An arginine projects from a helix of the anti-sigma factor antagonist of Actinospica, offering a binder both a charged tip and a long hydrocarbon stem. The site around it is the target of the nanobody examined here. All structures and binding effects described are inferred by computation, not observed in experiments.

Target sequence: MTPLEVQVDRDRPQAAVVTVRGEIDLTSAPRLREALIPAVEQGTTVLELSGVDFCDSSGLRVLVEAGHTARDGATSLRLAAVSPAVMQVLELVSAVEFFAMFPDVETALKD

Starting nanobody: DVQLVESGGGLVQPGGSLRLSCAASESIADDFLDAWYRQGPGEQRELVAVIFDDGLTLYADSVKGRFTISRDNAKNMVYLLMSNLRPEDTAVYYCNRDFEEPWGQGTQVTVSS

Predicted starting complex, target first:
Amino acid sequence: MTPLEVQVDRDRPQAAVVTVRGEIDLTSAPRLREALIPAVEQGTTVLELSGVDFCDSSGLRVLVEAGHTARDGATSLRLAAVSPAVMQVLELVSAVEFFAMFPDVETALKD
Amino acid sequence: DVQLVESGGGLVQPGGSLRLSCAASESIADDFLDAWYRQGPGEQRELVAVIFDDGLTLYADSVKGRFTISRDNAKNMVYLLMSNLRPEDTAVYYCNRDFEEPWGQGTQVTVSS
Repeated sequence: MTPLEVQVDRDRPQAAVVTVRGEIDLTSAPRLREALIPAVEQGTTVLELSGVDFCDSSGLRVLVEAGHTARDGATSLRLAAVSPAVMQVLELVSAVEFFAMFPDVETALKD
Repeated sequence: DVQLVESGGGLVQPGGSLRLSCAASESIADDFLDAWYRQGPGEQRELVAVIFDDGLTLYADSVKGRFTISRDNAKNMVYLLMSNLRPEDTAVYYCNRDFEEPWGQGTQVTVSS
């Protein structure tokens, strides 16, 4: 069993970088939400998802909420290195175009 | 074992309105989300609207401002209110629970003069 690990890096003033590893499901999604929503409320946020091995509708809900929160607050949510597990959920529900996606954190931070 | 039955489709003129209904054979109160999709001729199925258990909604840009998803837990119903319909809204509309199988038969919406 791999617990969800969420790390927030605010070393750069222009954006927070949120890195997620493990499985996003009903049990773990609140941990992601507690880190991600405050970051998006404060400013531009890059969400690094390369380490996500599983994502279900609970994970999708957090992503949608974060994207909506960013738009309401005139900040930005940027997804970096979206793993196959997350991409599969986004593709299944035809939601890929709702998110700004980048191949890595470096690219997401440049714009 | 859960059955989904879409209804309310039909032929309508541009600018018209329809309300689609999705009846579930068991309670929807525990669904994390319910969604409407559509599939036009020769096209892939696309997401139209989502409603989550806390009321958060998501709409495709092509329907935002014109369509409203809602749910009625007491009646086990999910609705899609469609207004100001356009010919490009012509499709078979499907409802879905939690992004899981099975899909229903769908209900045809045709917008034509």

Residues are numbered sequentially along each chain, not by an antibody scheme. Initially, binder Asp53 forms a salt bridge with that arginine, Arg61, while the binder's framework residues Tyr37 and Leu47 rest on target Val93 and Phe98, respectively. Each variant is made from the baseline, the best design so far, and compared with it.

## Variant 1: p.Leu56Asp

Binder Leu56, in CDR2, lies against target Val64, Glu65 and His68. If p.Leu56Asp is engineered into this binder, the target is predicted to find it an essentially unchanged partner, and the baseline stands. The aspartate keeps only the His68 contact and approaches the like-charged target Asp72. Binder Phe32 meanwhile meets target Arg61, which may offset the loss.

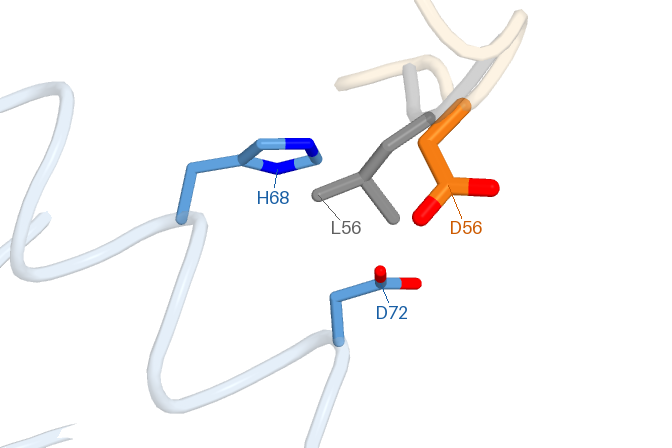
The p.Leu56Asp site, with the old binder laid onto the new pose, shows the old side chain in gray, the new in orange, and target His68 and Asp72 in blue. Here and below, any dashes link polar atoms that lie close in one sampled model; the text follows the consensus of the predictions, so the two can differ.

## Variant 2: p.Phe99Tyr

In CDR3, p.Phe99Tyr adds a hydroxyl to a ring that touches target Leu60 and Val93. Predicted result against the baseline: far better, so the substitution is carried forward. Tyrosine contacts target Leu92 and Val93, while binder Phe52 gains target Leu60 and binder Leu56 gains target Arg61. The more polar ring may settle differently, letting CDR2 sit closer.

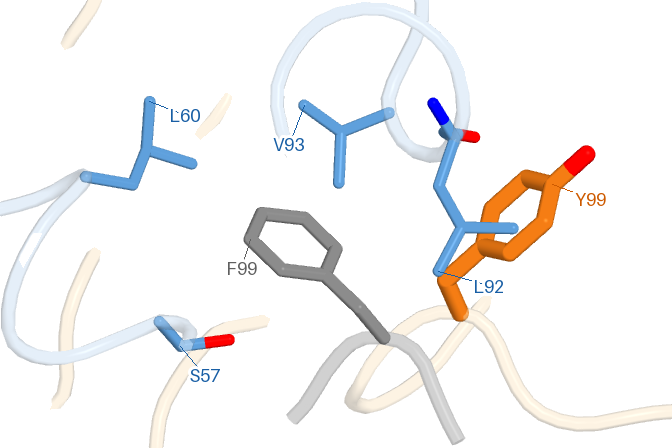
The p.Phe99Tyr substitution is shown with target Ser57, Leu60, Leu92 and Val93.

## Variant 3: p.Leu56Ile

Binder Leu56 now spans target Arg61, Val64, Glu65 and His68. Versus the baseline, the p.Leu56Ile variant is predicted to be much the weaker binder. It cannot be placed reliably on the target. Isoleucine branches nearer the backbone than either leucine or aspartate, which may make it fit poorly against the helix.

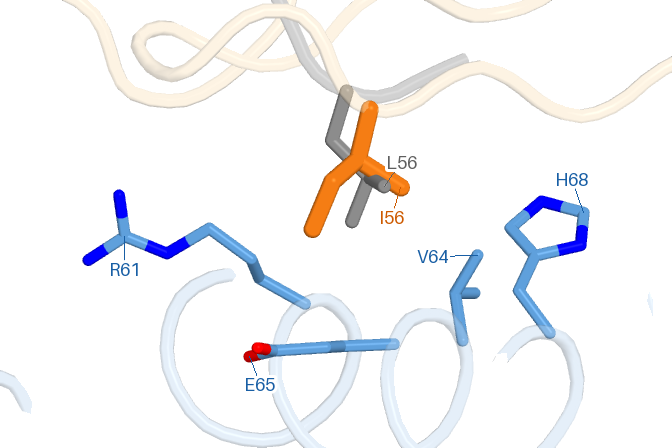
The p.Leu56Ile substitution appears beside target Arg61, Val64, Glu65 and His68.

## Variant 4: p.Leu56Trp

The same leucine, lying along the target helix from Arg61 to His68, gives way to a bulky indole. With p.Leu56Trp built in, the target is expected to find the nanobody a far looser partner. Again no dependable binding geometry emerges. The position seems sensitive to size and shape, and leucine stays.

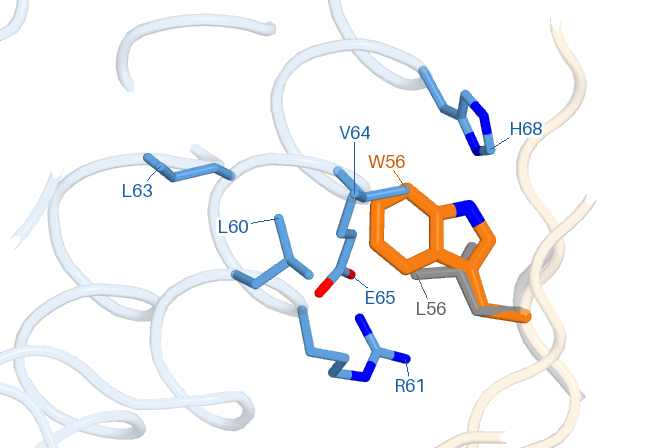
The p.Leu56Trp variant is laid onto the earlier pose, near target Arg61, Val64, Glu65 and His68.

## Variant 5: p.Leu33Thr/p.Tyr99Phe

Binder Leu33, in CDR1, grazes target Ser57 and Leu60, and binder Tyr99 contacts target Leu92 and Val93. Computed result for p.Leu33Thr/p.Tyr99Phe against the baseline: far worse. Threonine makes no lasting contact, and phenylalanine returns to target Leu60 and Val93. Undoing variant 2 could account for the decline, leaving threonine's own effect unknown.

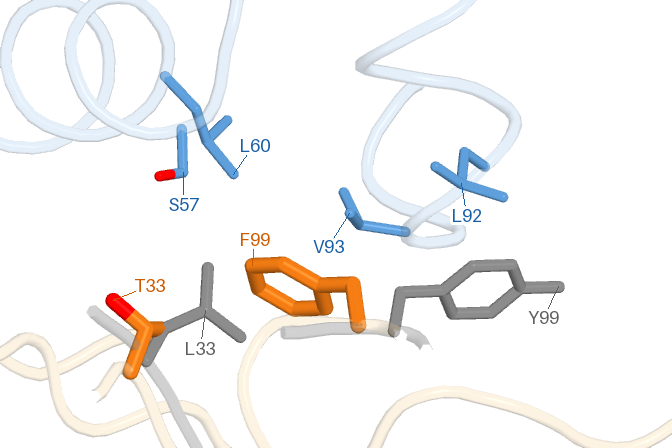
The p.Leu33Thr/p.Tyr99Phe pair is drawn with target Ser57, Leu60, Leu92 and Val93.

## Variant 6: p.Asp54Phe/p.Tyr99Lys

In the baseline, binder Asp54 of CDR2 forms a salt bridge with target Arg61, while binder Tyr99 covers target Leu92 and Val93. By comparison, p.Asp54Phe/p.Tyr99Lys is modelled as by far the weaker binder. Its placement is uncertain. Removing a charge pair and bringing lysine to a nonpolar patch could both be costly, but their effects cannot be separated.

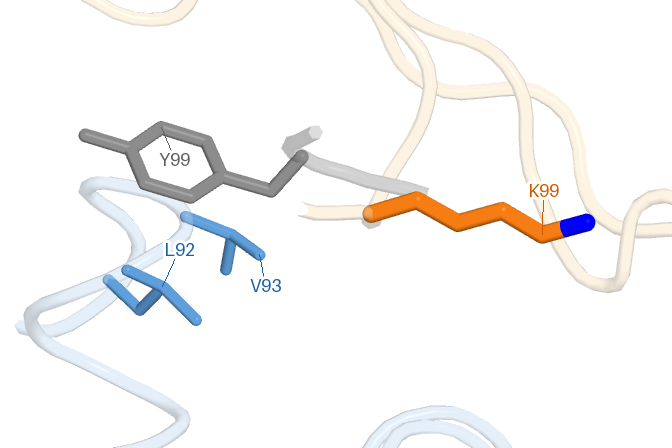
The p.Tyr99Lys substitution, laid onto the earlier pose, is shown with target Leu92 and Val93.

## Variant 7: p.Phe32Met

Binder Phe32, in CDR1, touches target Leu26 in the starting design but has no steady partner in the baseline. If p.Phe32Met is introduced, the target is predicted to gain a tighter partner, and this becomes the baseline. Methionine also lacks a steady contact, but binder Asp98 gains a hydrogen bond to target Ser57. The benefit is probably indirect, perhaps because a flexible side chain lets the loops adjust.

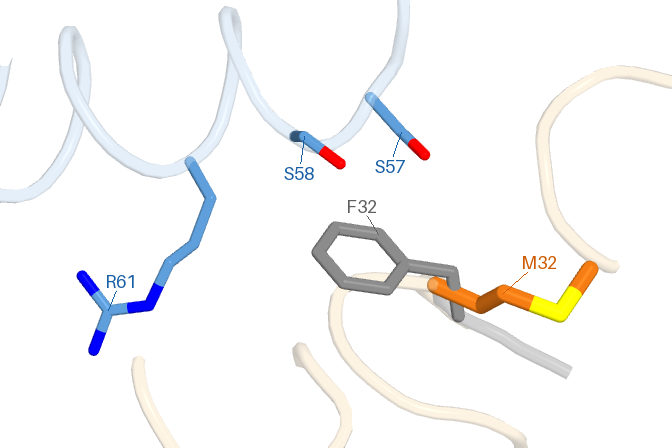
The p.Phe32Met substitution appears with target Ser57, Ser58 and Arg61.

## Variant 8: p.Leu58Asn

Binder Leu58, in CDR2, nestles against target Val64 and Phe98, and p.Leu58Asn replaces it with a polar amide. Predicted result against the baseline: far worse. The nanobody shifts, and asparagine hydrogen-bonds to the side chain and backbone of target Ser94. CDR1 gains contacts with target Leu60 and Arg61 but leaves Leu26, and binder Tyr37 loses its packing and hydrogen bond with target Val93. The new interactions apparently cannot replace the hydrophobic anchorage.

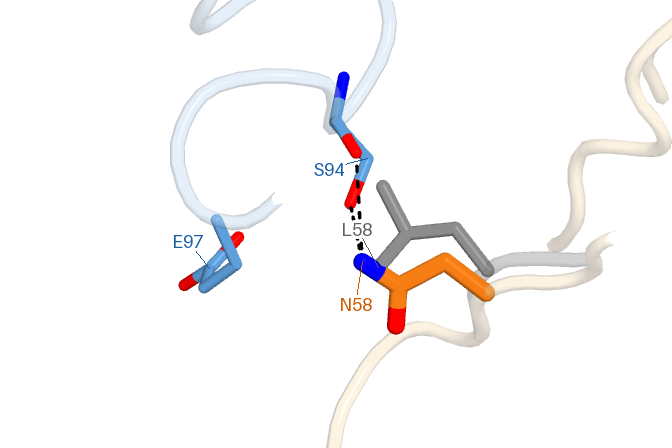
The p.Leu58Asn site is shown with target Ser94 and Glu97, the old binder laid onto the new pose.

## Variant 9: p.Val50Leu/p.Tyr99Gly

Binder Val50, in CDR2, has no regular target contact, whereas binder Tyr99 rests on target Leu92 and Val93. Versus the baseline, p.Val50Leu/p.Tyr99Gly is predicted to be much the stronger binder, and both substitutions are kept. Leu50 has no regular contact either, and glycine only brushes tyrosine's former partners, but binder Leu33 now reaches target Val93. Losing the ring may allow a closer approach, and leucine may improve internal packing, although neither can be credited alone.

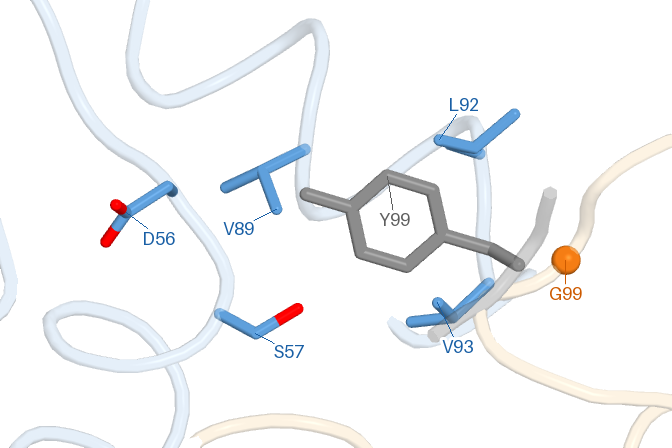
The p.Tyr99Gly substitution is drawn with target Asp56, Ser57, Val89, Leu92 and Val93.

## Variant 10: p.Asp31Glu

Binder Asp31, in CDR1, sits near the like-charged target Asp56. If p.Asp31Glu lengthens this side chain, the target is expected to find the nanobody a looser partner. Glutamate holds no steady contact. Binder Met32 and Glu100 gain target Ser58 and Leu92, respectively, while binder Leu33 leaves target Val93. These mixed changes do not clearly explain the decline.

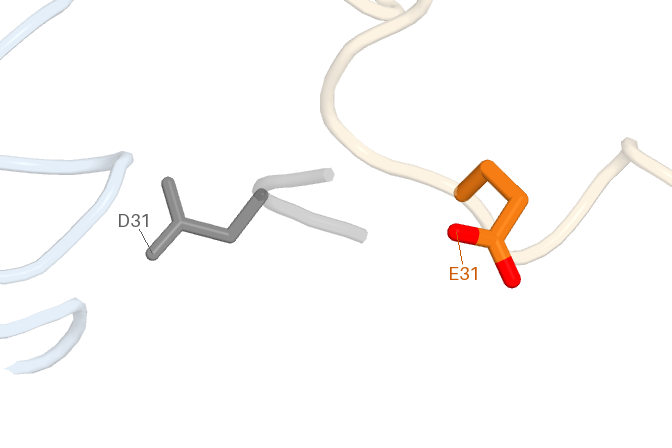
The p.Asp31Glu site is shown with the old binder laid onto the new pose and no target residue near enough to draw.

## Variant 11: p.Tyr59Leu

Binder Tyr59, in CDR2, only skims target Phe98. Computed result for p.Tyr59Leu against the baseline: about equivalent, so tyrosine is retained. Leucine makes the same glancing contact, suggesting that the ring contributes little to the interface.

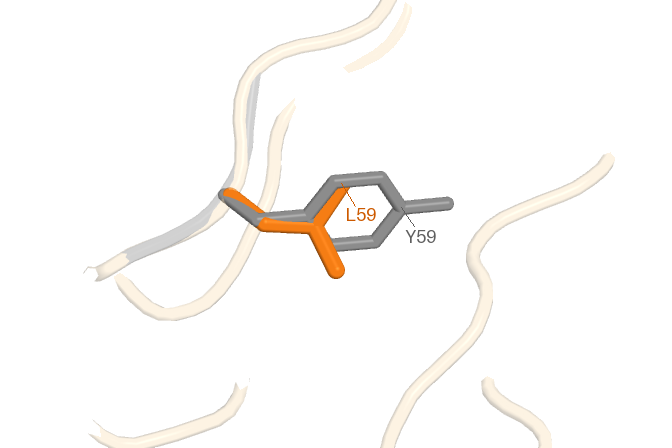
The p.Tyr59Leu substitution appears with no target residue close enough to draw.

## Variant 12: p.Asp54Gly/p.Leu58Ile

Binder Asp54 pairs with target Arg61, and binder Leu58 lies on target Val64 and Phe98. Relative to the baseline, p.Asp54Gly/p.Leu58Ile is predicted to bind far more weakly. Glycine loses the salt bridge, although binder Asp53 gains a backbone hydrogen bond to the arginine, and isoleucine keeps leucine's partners. The missing charge pair is a plausible cause, but a more flexible loop or altered branching could contribute.

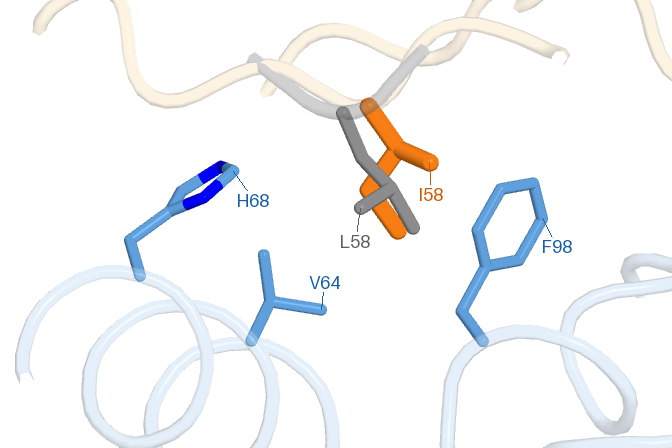
The p.Leu58Ile substitution is shown with target Val64, His68 and Phe98.

## Variant 13: p.Gly99Asn

Binder Gly99 hardly reaches target Leu92 and Val93. If p.Gly99Asn gives it a side chain, the target is predicted to hold the nanobody more loosely. Asparagine meets target Leu92, and binder Leu33 loses target Val93. An amide may be a poor exchange for leucine on this nonpolar surface.

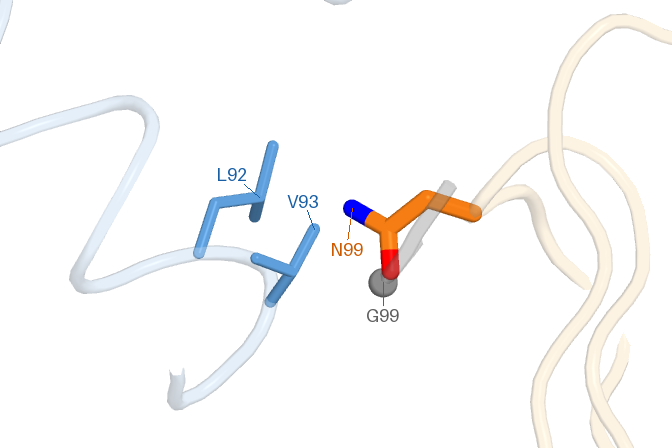
The p.Gly99Asn substitution is drawn beside target Leu92 and Val93.

## Variant 14: p.Gly99Thr

The same glycine, in faint contact with target Leu92 and Val93, acquires a small branched side chain in p.Gly99Thr. Predicted result against the baseline: worse. Threonine packs against both residues, yet binder Leu33 again parts from target Val93. In this background, even a small side chain may hinder the fit that glycine allows.

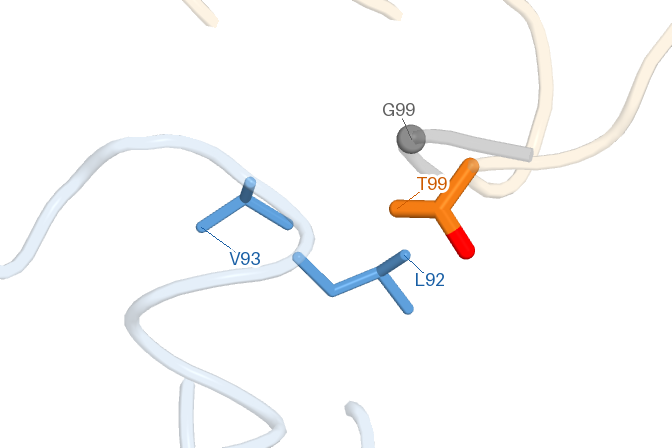
The p.Gly99Thr substitution appears next to target Leu92 and Val93.

## Variant 15: p.Phe52Val

Binder Phe52, in CDR2, spreads across target Leu60, Arg61 and Val64. Versus the baseline, p.Phe52Val is modelled as much the weaker binder. Valine loses target Leu60, to which binder Leu33 moves from target Val93. Binder Asp54 and Leu56 both lose hold of target Arg61, suggesting that the ring helps position the arginine as well as covering the helix.

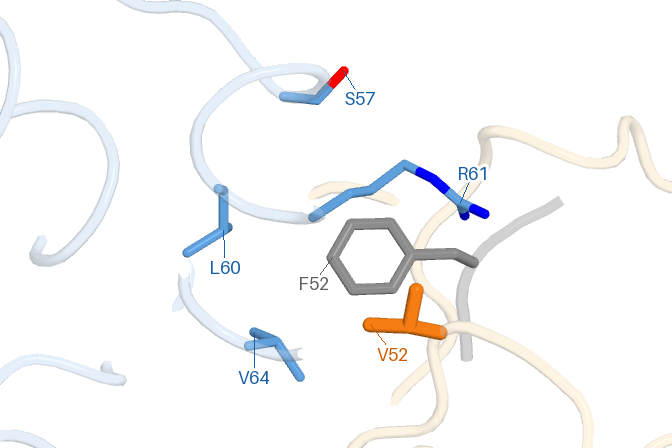
The p.Phe52Val substitution is shown with target Ser57, Leu60, Arg61 and Val64.

## Variant 16: p.Thr57Tyr

Binder Thr57, in CDR2, hydrogen-bonds through its backbone to target His68. If p.Thr57Tyr is engineered in, the target is expected to find an essentially unchanged partner, and the baseline stands. The backbone bond survives and the ring adds packing on His68, while binder Leu33 loses target Val93. Either these changes cancel, or the Leu33 contact is not decisive by itself.

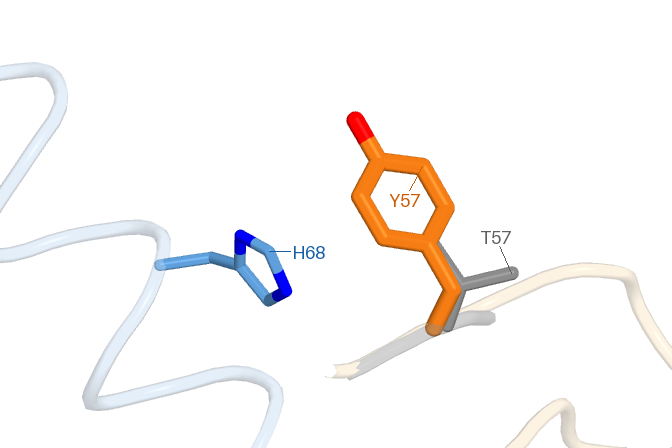
The p.Thr57Tyr substitution is drawn with target His68.

## What the target favors

The best design is variant 9, which differs from the start by p.Phe32Met/p.Val50Leu/p.Phe99Gly. It is predicted to bind far better than the starting nanobody, and its interface is modelled with confidence.

Final nanobody: DVQLVESGGGLVQPGGSLRLSCAASESIADDMLDAWYRQGPGEQRELVALIFDDGLTLYADSVKGRFTISRDNAKNMVYLLMSNLRPEDTAVYYCNRDGEEPWGQGTQVTVSS

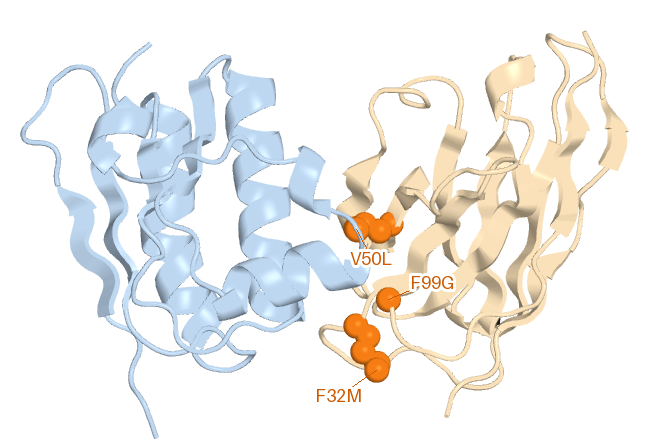
The final complex shows the target in pale blue, the binder in pale orange, and side chains that differ from the start as orange spheres.

The predictions favor a CDR2 fitted to the helix bearing target Arg61. On the binder, this means an aromatic Phe52, an acidic Asp54 to pair with the arginine, Leu56 along the helix, and a hydrophobic Leu58 against target Val64 and Phe98. The framework extends this surface, with binder Tyr37 on target Val93 and binder Leu47 on target Ser94, Ala95 and Phe98.

Binder position 32 favors methionine over phenylalanine. At position 99, tyrosine outperforms phenylalanine alongside Val50, but glycine together with Leu50 does best. Positions 57 and 59 tolerate the replacements tried.

The predictions argue against shrinking binder Phe52, placing isoleucine or tryptophan at 56, putting a polar amide at 58, lengthening Asp31, or exchanging Gly99 for asparagine or threonine. A new contact is no guarantee of better predicted binding when it unsettles the rest of the interface.